The surface this nanobody covers, on a DUF370 domain-containing protein from Thermaerobacter, is a helical stretch with neighboring strands and a short loop beside it. It mixes greasy leucine and valine side chains with arginines and glutamines. The complexes described here are models, so every binding outcome drawn from them is a prediction and not a measurement.

The target sequence is: MFLHIGSDAILPCREIVAILDAELLRHSQAVRDLVALQQLEKRVTDLSGGQPRSIVVADRGIFLSPISVLTLRRRGNVLLTEGTAPAR

The starting nanobody (VHH) is: QVQLVESGGGLVQAGGSLRLSCAASRRTSNISGMAWFRQAPGKEREFVAKIQLWWDEPTYGDSVKGRFTISRDKGKNTVYLQMDSLKPEDTAVYYCAAQVYLTDSTGAESVDYWGQGTQVTVSS

A model of the two together, with the target as the first chain:
């Protein structure tokens, strides 16, 4: 099962650790530090053309997505509903 | 391989205004910040202003706070420096700069790409 995260990029849902609001770059030093550390490993990809709406944290690195957190979570929820055990 | 092209420099009287622009030659999917530096003859390059592109946060050098404004076109790789209340000591070559790595640094050592520079001359 795969999630489309912007441009022509897709990720396996199992590799996704978190989907964060890009506004956290403004307000959270911890998020900025995480991104900077992944940049040192060349594991940051900007899919947004410099206007990120969300930050997708995955096993392979960080993706700056032009797609909102809400939209990505809805896409992931649909995929989880199709492929996961029911949760209450 | 980012090329930065500055424009808008020139001669202006003290108290006047100028607007510099900087266009990147390609979309800059991995550029996290853009900045302006300036260099007067015989002096080191001085930080003027920076904008964090991913969340639009400006930072200013102390000598220009309140007089200069950095901005960008969303969706384009163009950055502007609005310079108001210009003084003779603002006379310098102004350089556009780009940073790949996310950093709080305002030092020249944090710059990955430099423009060619544009002359700004403020007369008394």
């Amino acid at each position: 099962m795969f999630l489309h995260i912007g441009s022509d990029a897709i990720l396996p849902c199992r590799e996704i650790v978190a989907i964060l609001d890009a506004e956290l770059l403004r307000h959270s030093q911890a998020v900025r530090d995480l991104v900077a550390l992944q940049q040192l490993e060349k594991r940051v990809t900007d899919l947004s053309g410099g206007q990120p709406r969300s930050i997708v944290v995955a096993d392979r690195g960080i993706f700056l997505s032009p797609i909102s957190v809400l939209t990505l979570r809805r896409r992931g929820n649909v995929l989880l509903t199709e492929g996961t055990a029911p949760a209450r | 391989q980012v090329q930065l092209v500055e424009s808008g420099g020139g001669l202006v009287q003290a108290g006047g205004s100028l607007r510099l622009s900087c266009a990147a030659s390609r979309r800059t999917s991995n550029i996290s910040g853009m900045a302006w530096f300036r260099q007067a003859p015989g002096k080191e390059r001085e930080f003027v202003a920076k904008i964090q592109l991913w969340w639009d946060e400006p930072t200013y050098g102390d000598s220009v706070k309140g007089r200069f404004t950095i901005s960008r076109d969303k969706g384009k790789n163009t950055v502007y420096l609005q310079m108001d209340s210009l003084k003779p000591e603002d006379t310098a070559v102004y350089y556009c700069a780009a940073q790949v790595y996310l950093t709080d640094s305002t030092g020249a050592e944090s710059v990955d790409y430099w423009g060619q520079g544009t002359q700004v001359t403020v007369s008394s």

Positions are numbered sequentially along each chain, without an antibody numbering scheme. At the start, the binder's CDR2 sets W54 against target L25, G50, P52 and L64, and W55 against target L25, R26 and R32, with a backbone hydrogen bond to R26. In CDR3, V100, Y101 and L102 gather around target Q39, and L102 also reaches target R32 and V35. Framework residues R72 and K74 meet the target's loop at G50 and Q51. Each mutant alters the running best and is compared with it.

The first mutant pairs W55E in CDR2 with L102Y in CDR3, and is expected to hurt badly. The model can no longer place the binder reliably. Glutamate might seem a match for target R26 and R32, but it gives up the broad ring that lay against them and L25, while tyrosine adds bulk by target V35. Either change could be responsible.

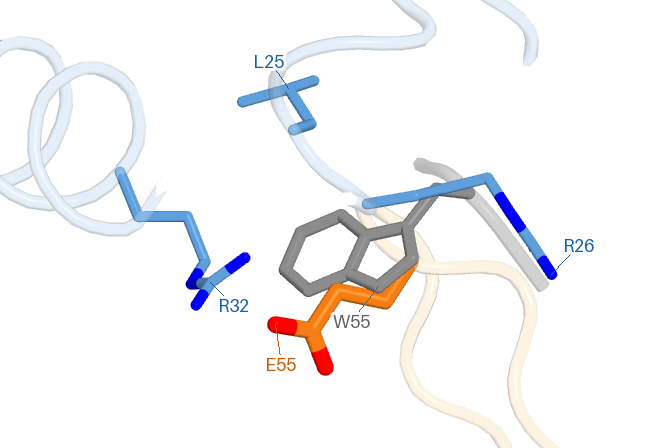
W55E beside target L25, R26 and R32, with the old side chain in gray, the new one in orange and the target's residues in blue. These views use one predicted model apiece and draw its polar contacts as dashes; the discussion ignores those that don't recur across predictions.

L102F on its own is computed to be strongly unfavorable. Leucine rested on target R32 and V35 and made a backbone hydrogen bond to Q39, whereas the phenylalanine version finds no convincing arrangement. Both side chains are hydrophobic, so the trouble is probably size or shape.

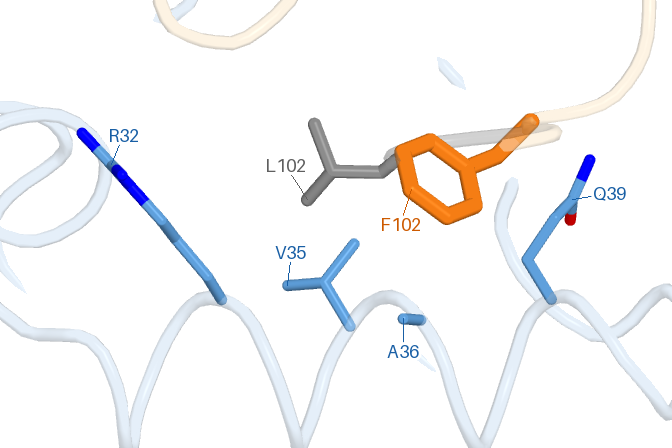
L102F with target R32, V35, A36 and Q39.

V100H, in CDR3, is expected to help. Histidine keeps the backbone hydrogen bond that valine made to target Q39 and adds no new contact, so the contacts leave the gain unexplained. This mutant becomes the running best.

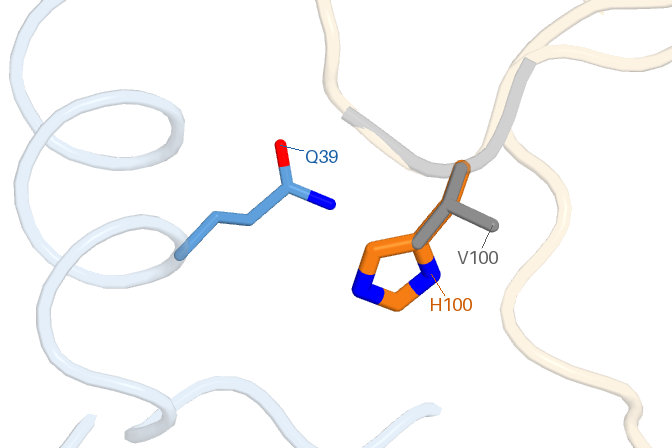
V100H next to target Q39.

Next come Y101Q and L102N, which together are expected to hurt severely. Binder Y101 had been leaning on target Q39 and L40, and L102 on R32 and V35. With small polar amides at both positions, the binder has no dependable placement. Losing this much nonpolar surface is a plausible cause, though the two effects cannot be separated.

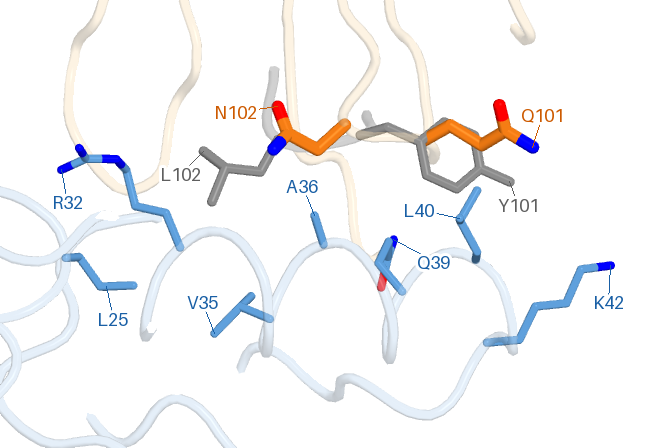
Y101Q and L102N with target residues including R32, V35, Q39 and L40.

For N30H, in CDR1, the computed effect is highly unfavorable. In the running best, this asparagine hydrogen-bonds to the backbone of target D46, on a strand. Histidine leaves the whole complex uncertain, perhaps because a ring cannot reproduce the reach and geometry of the amide.

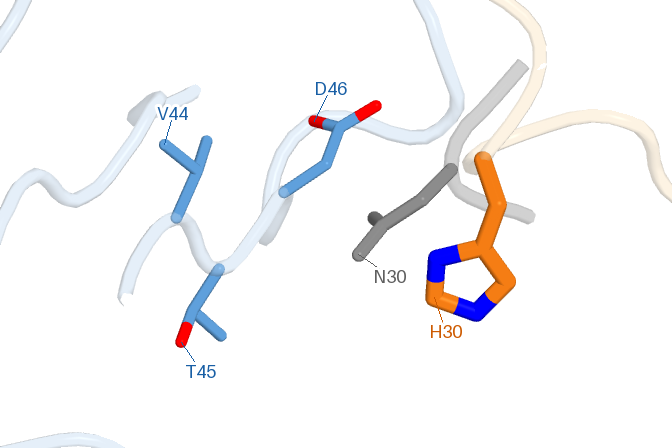
N30H alongside target V44, T45 and D46.

Combining S29V in CDR1 with W54Y in CDR2 is also expected to do considerable harm, and yields no trustworthy complex. Binder S29 only grazed target D46, but W54 spanned target L25, V35, G50, P52 and L64. A smaller, more polar ring on that largely nonpolar patch is the natural suspect, although neither mutation is tested alone.

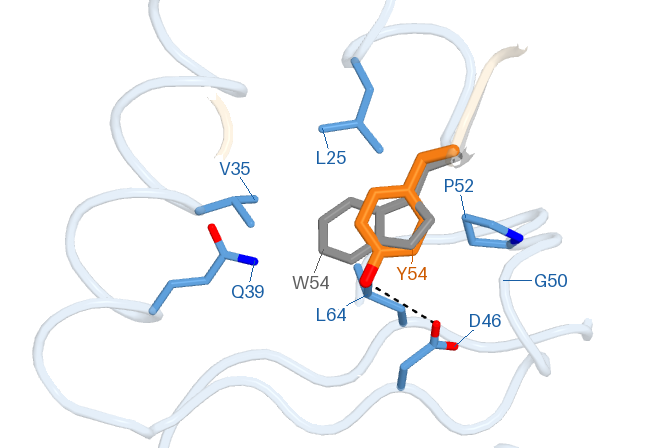
W54Y among target L25, V35, Q39, D46, G50, P52 and L64.

The CDR2 mutation L53I is computed to be favorable. Like leucine, isoleucine merely brushes target G50. The difference appears next door, where binder W54 leaves target L25 and gains a hydrogen bond to target D46. Isoleucine branches closer to the backbone, which may nudge the loop so that the tryptophan's ring NH finds a partner. L53I joins V100H in the running best.

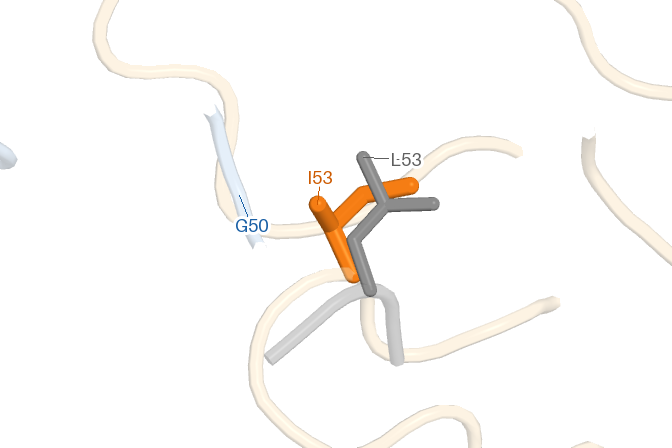
L53I near target G50.

A mutant carrying I53M and L102F is expected to hurt a great deal. Neither the light touch of position 53 on target G50 nor the hold of position 102 on target R32 and V35 can be followed, because the model does not settle on a complex. L102F was damaging alone, so little can be concluded about methionine.

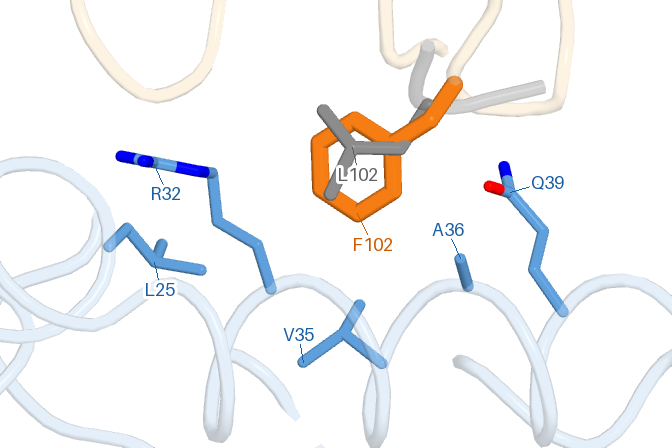
L102F with target L25, R32, V35, A36 and Q39.

N30S comes out as strongly unfavorable in the computation. The binder's asparagine, which by now hydrogen-bonds to the backbone of target V44, gives way to a serine with no lasting contact. Binder I53 settles more firmly on target G50, but that does not compensate. Serine is probably too short to reach the strand, so both replacements suggest that the amide's geometry is useful at this stage.

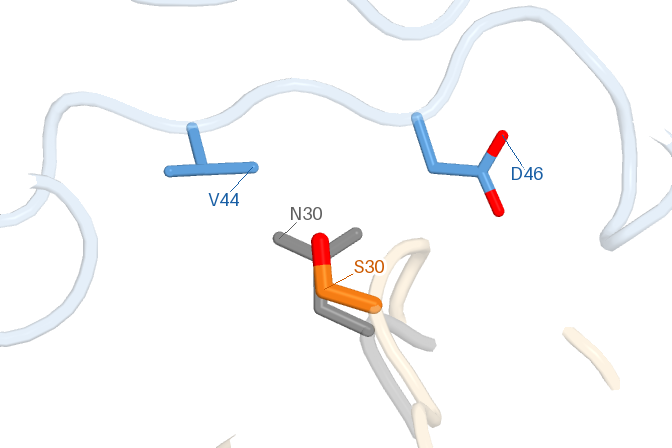
N30S beside target V44 and D46.

L102F alone, now with H100 and I53 in place, is again expected to hurt sharply. Leucine's contacts with target R32, V35 and Q39 give way to an unresolved binding mode. The improvements elsewhere have not made the ring acceptable.

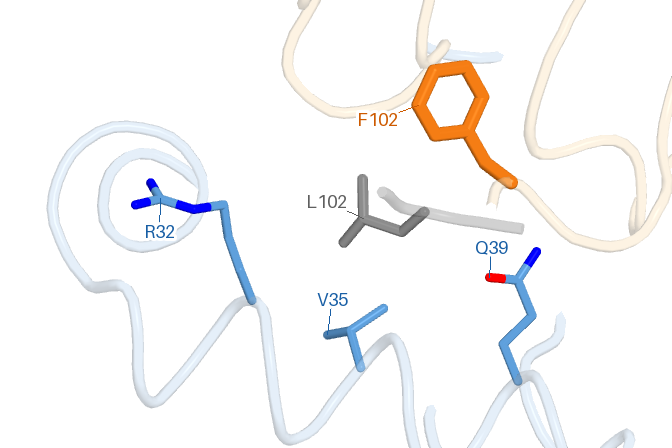
L102F against target R32, V35 and Q39.

Reversing a CDR2 charge with E57R is computed to be very unfavorable. Neither side chain keeps up a contact with the target. Elsewhere, binder I53 and W54 gain contact with target G50 and D46 respectively, while binder N30 loses its bond to target V44. Charge acts at a distance, so a positive side chain near target R26 and R32 may be repelled without touching them.

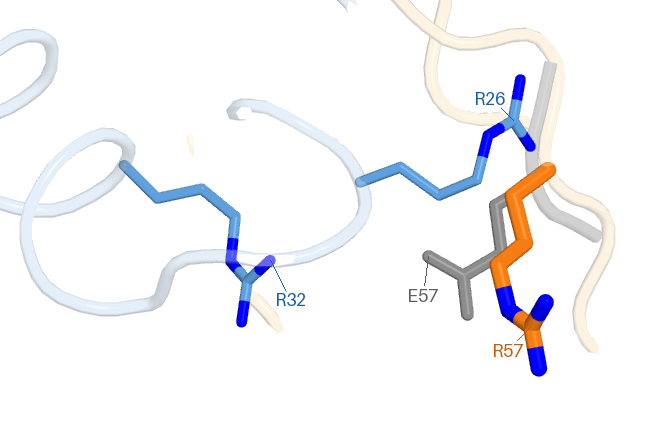
E57R with target R26 and R32.

With Y101I and L102N together, the mutant is expected to hurt markedly. Isoleucine keeps target Q39 but not L40, and the asparagine falls away from the target. CDR2 shifts too: W54 trades target P52 for Q39, V44 and D46, and W55 loses both its contact with target R26 and its backbone bond there. The pattern suggests that leucine helps seat the whole binder, though this pair does not isolate it.

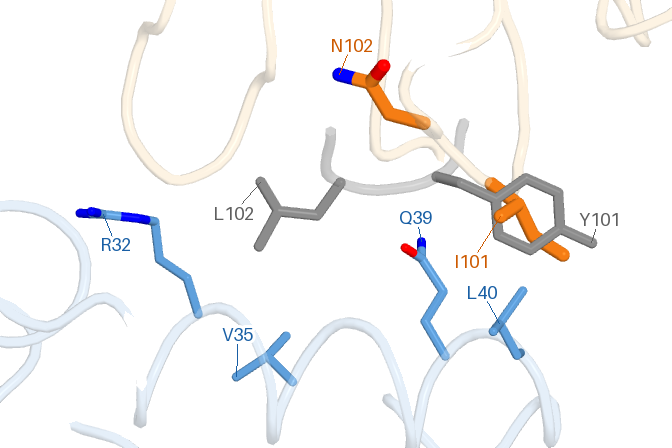
Y101I and L102N with target R32, V35, Q39 and L40.

Y101H is computed to be unfavorable by a wide margin. Tyrosine covered target Q39 and L40, and with histidine the binder's position becomes doubtful. As with glutamine earlier, a more polar side chain may be a poor partner for the target's leucine.

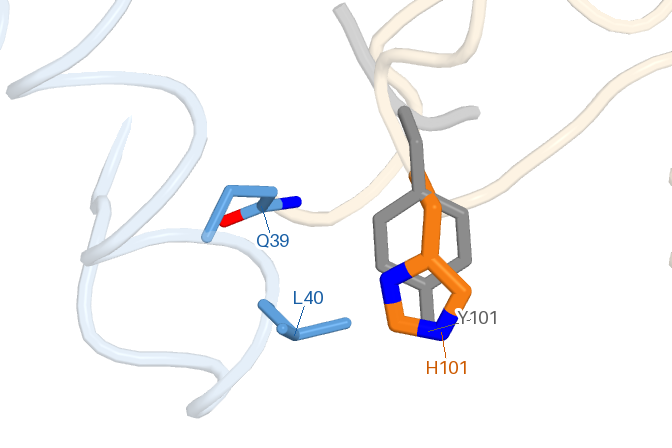
Y101H next to target Q39 and L40.

The pairing of W55Y and Y101I is expected to help. Tyrosine preserves the tryptophan's contacts with target L25, R26 and R32, including the backbone bond to R26. Isoleucine touches target A36 as well as Q39 and L40, a good match for an aliphatic side chain. Salt bridges appear from binder E57 to target R26 and from binder D104 to target R32. Binder W54 also reaches target Q39, while N30 loses its bond to target V44, which is evidently dispensable in this setting.

The credit cannot be divided from this mutant alone, but its tolerance of I101 points to L102N as the likelier problem in their earlier pairing. Both new mutations enter the running best.

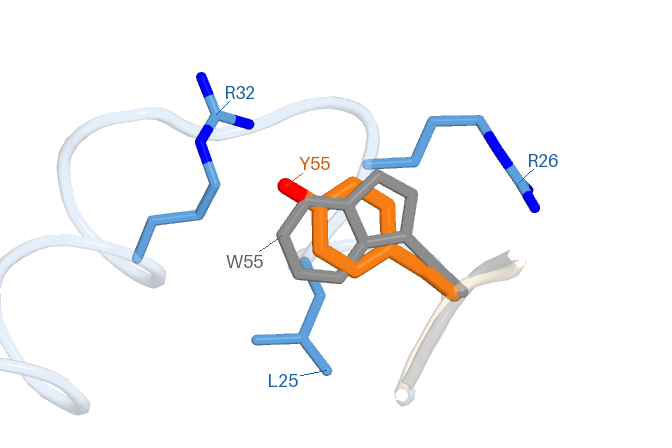
W55Y with target L25, R26 and R32.

Y55W together with the CDR3 mutation D104Q is expected to hurt heavily, and the modeled complex becomes unreliable. The larger ring returns to the site by target L25, R26 and R32, just as a neutral glutamine removes the charge that paired with R32. Both changes bear on the same arginine, and either could contribute.

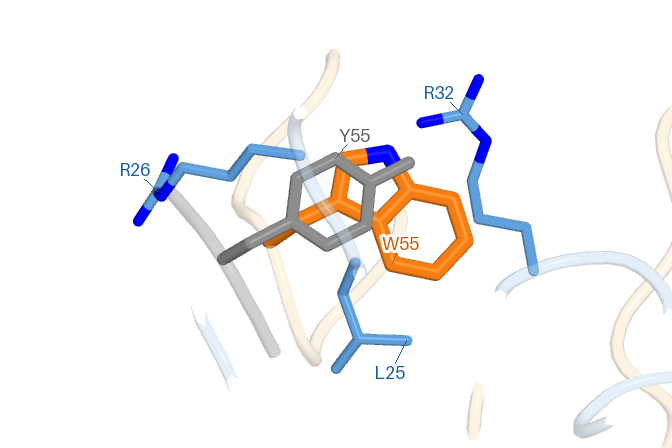
Y55W beside target L25, R26 and R32.

Back in CDR1, S32K is computed to be deeply unfavorable. The binder's serine made only glancing contact with target Q39, yet lysine leaves no credible docking arrangement. A long, charged side chain may crowd the spot where CDR2 and CDR3 both meet that glutamine.

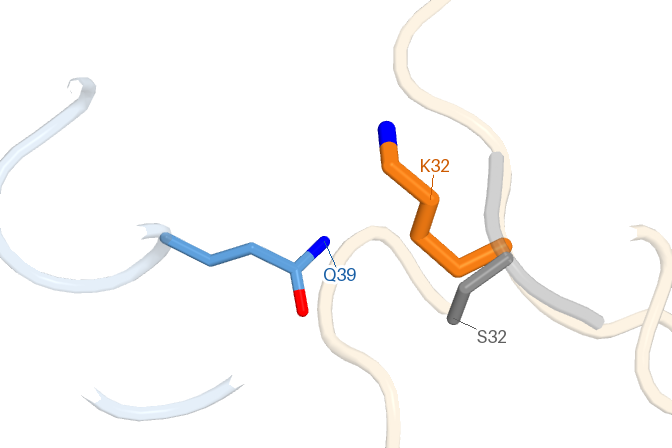
S32K near target Q39.

Y55W by itself is expected to hurt, though more moderately. Tryptophan makes the same contacts as tyrosine with target L25, R26 and R32, but the salt bridge from binder E57 to target R26 disappears. The smaller ring may leave room for that pair to form. This isolates a predicted benefit of Y55, and suggests that D104Q added to the larger loss when the two were combined.

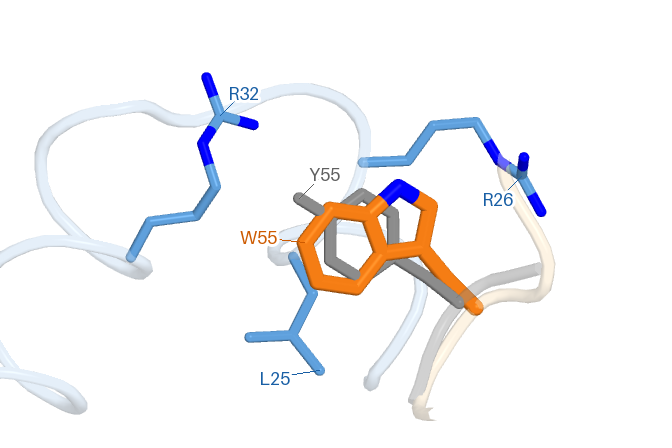
Y55W among target L25, R26 and R32.

Reverting both CDR2 positions, with I53L and Y55W, is computed to be far more unfavorable. Their own contacts look unchanged, but the bridge from binder E57 to target R26 is lost again, and so is the hydrogen bond from binder W54 to target D46. That bond arrived with isoleucine and leaves with it, supporting the idea that position 53 works by positioning its neighbor.

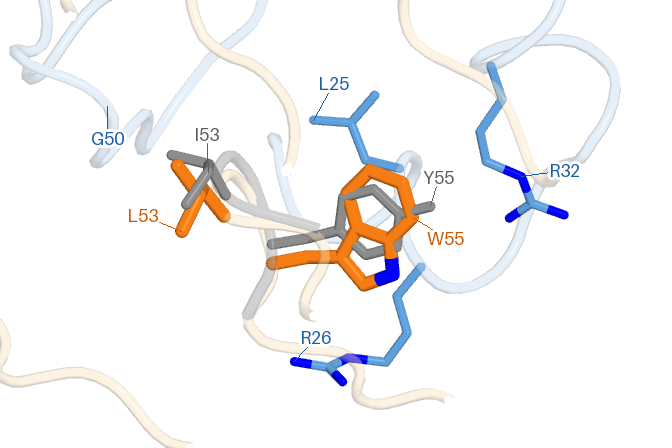
I53L and Y55W with target L25, R26, R32 and G50.

On the running best with Y55 and I101, L102F is expected to hurt substantially. This time the ring can be placed, and it touches target L25, R32, V35, A36 and Q39. However, the backbone bond from position 102 to Q39 is gone, and binder W54 moves off target Q39, G50 and P52 toward V44. The wider footprint seems to come at the cost of displacing the neighboring loop.

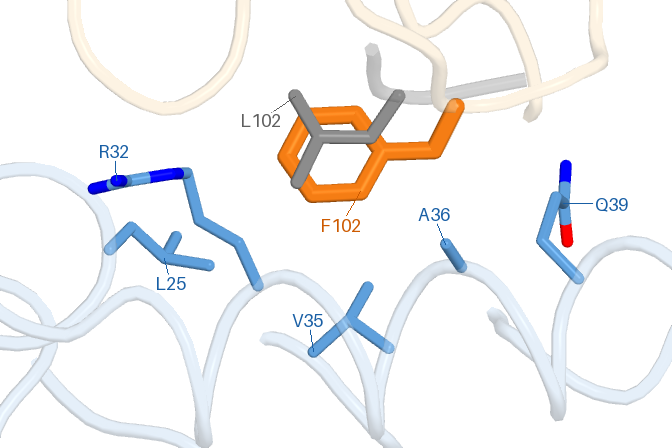
L102F surrounded by target L25, R32, V35, A36 and Q39.

The best design overall carries L53I, W55Y, V100H and Y101I. It is computed to be far more favorable than the start, and its interface is modeled with confidence.

Its sequence is: QVQLVESGGGLVQAGGSLRLSCAASRRTSNISGMAWFRQAPGKEREFVAKIQIWYDEPTYGDSVKGRFTISRDKGKNTVYLQMDSLKPEDTAVYYCAAQHILTDSTGAESVDYWGQGTQVTVSS

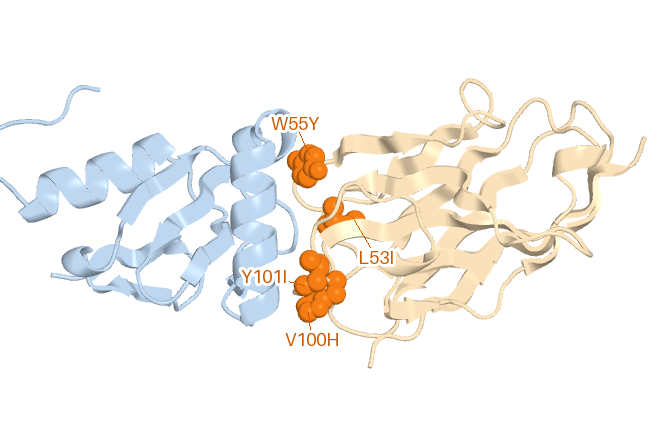
The whole final complex, with the target in pale blue, the binder in pale orange and the side chains that differ from the start as orange spheres.

The predictions favor a binder that meets this target's helical face with compact hydrophobic side chains: leucine at 102 against target R32 and V35, and isoleucine at 101 against target A36, Q39 and L40. Backbone hydrogen bonds from H100 and L102 hold target Q39. In CDR2, they favor W54 across target Q39, G50, P52 and L64, with I53 apparently helping it bond to target D46, and Y55 against target L25, R26 and R32. Acidic side chains at 57 and 104 answer the target's R26 and R32, while binder R72 and K74 keep their hold on the target's loop.

The changes to avoid, according to the same predictions, are an aromatic ring or a small amide at 102, histidine and perhaps glutamine at 101, a positive charge at binder 32 or 57, and a return to L53 or W55. Binder N30 is best left alone, since both replacements fare poorly, even though its bond is absent from the best design. Throughout, the models prefer side chains that fit their own site and leave their neighbors well placed over those that simply touch more of the target.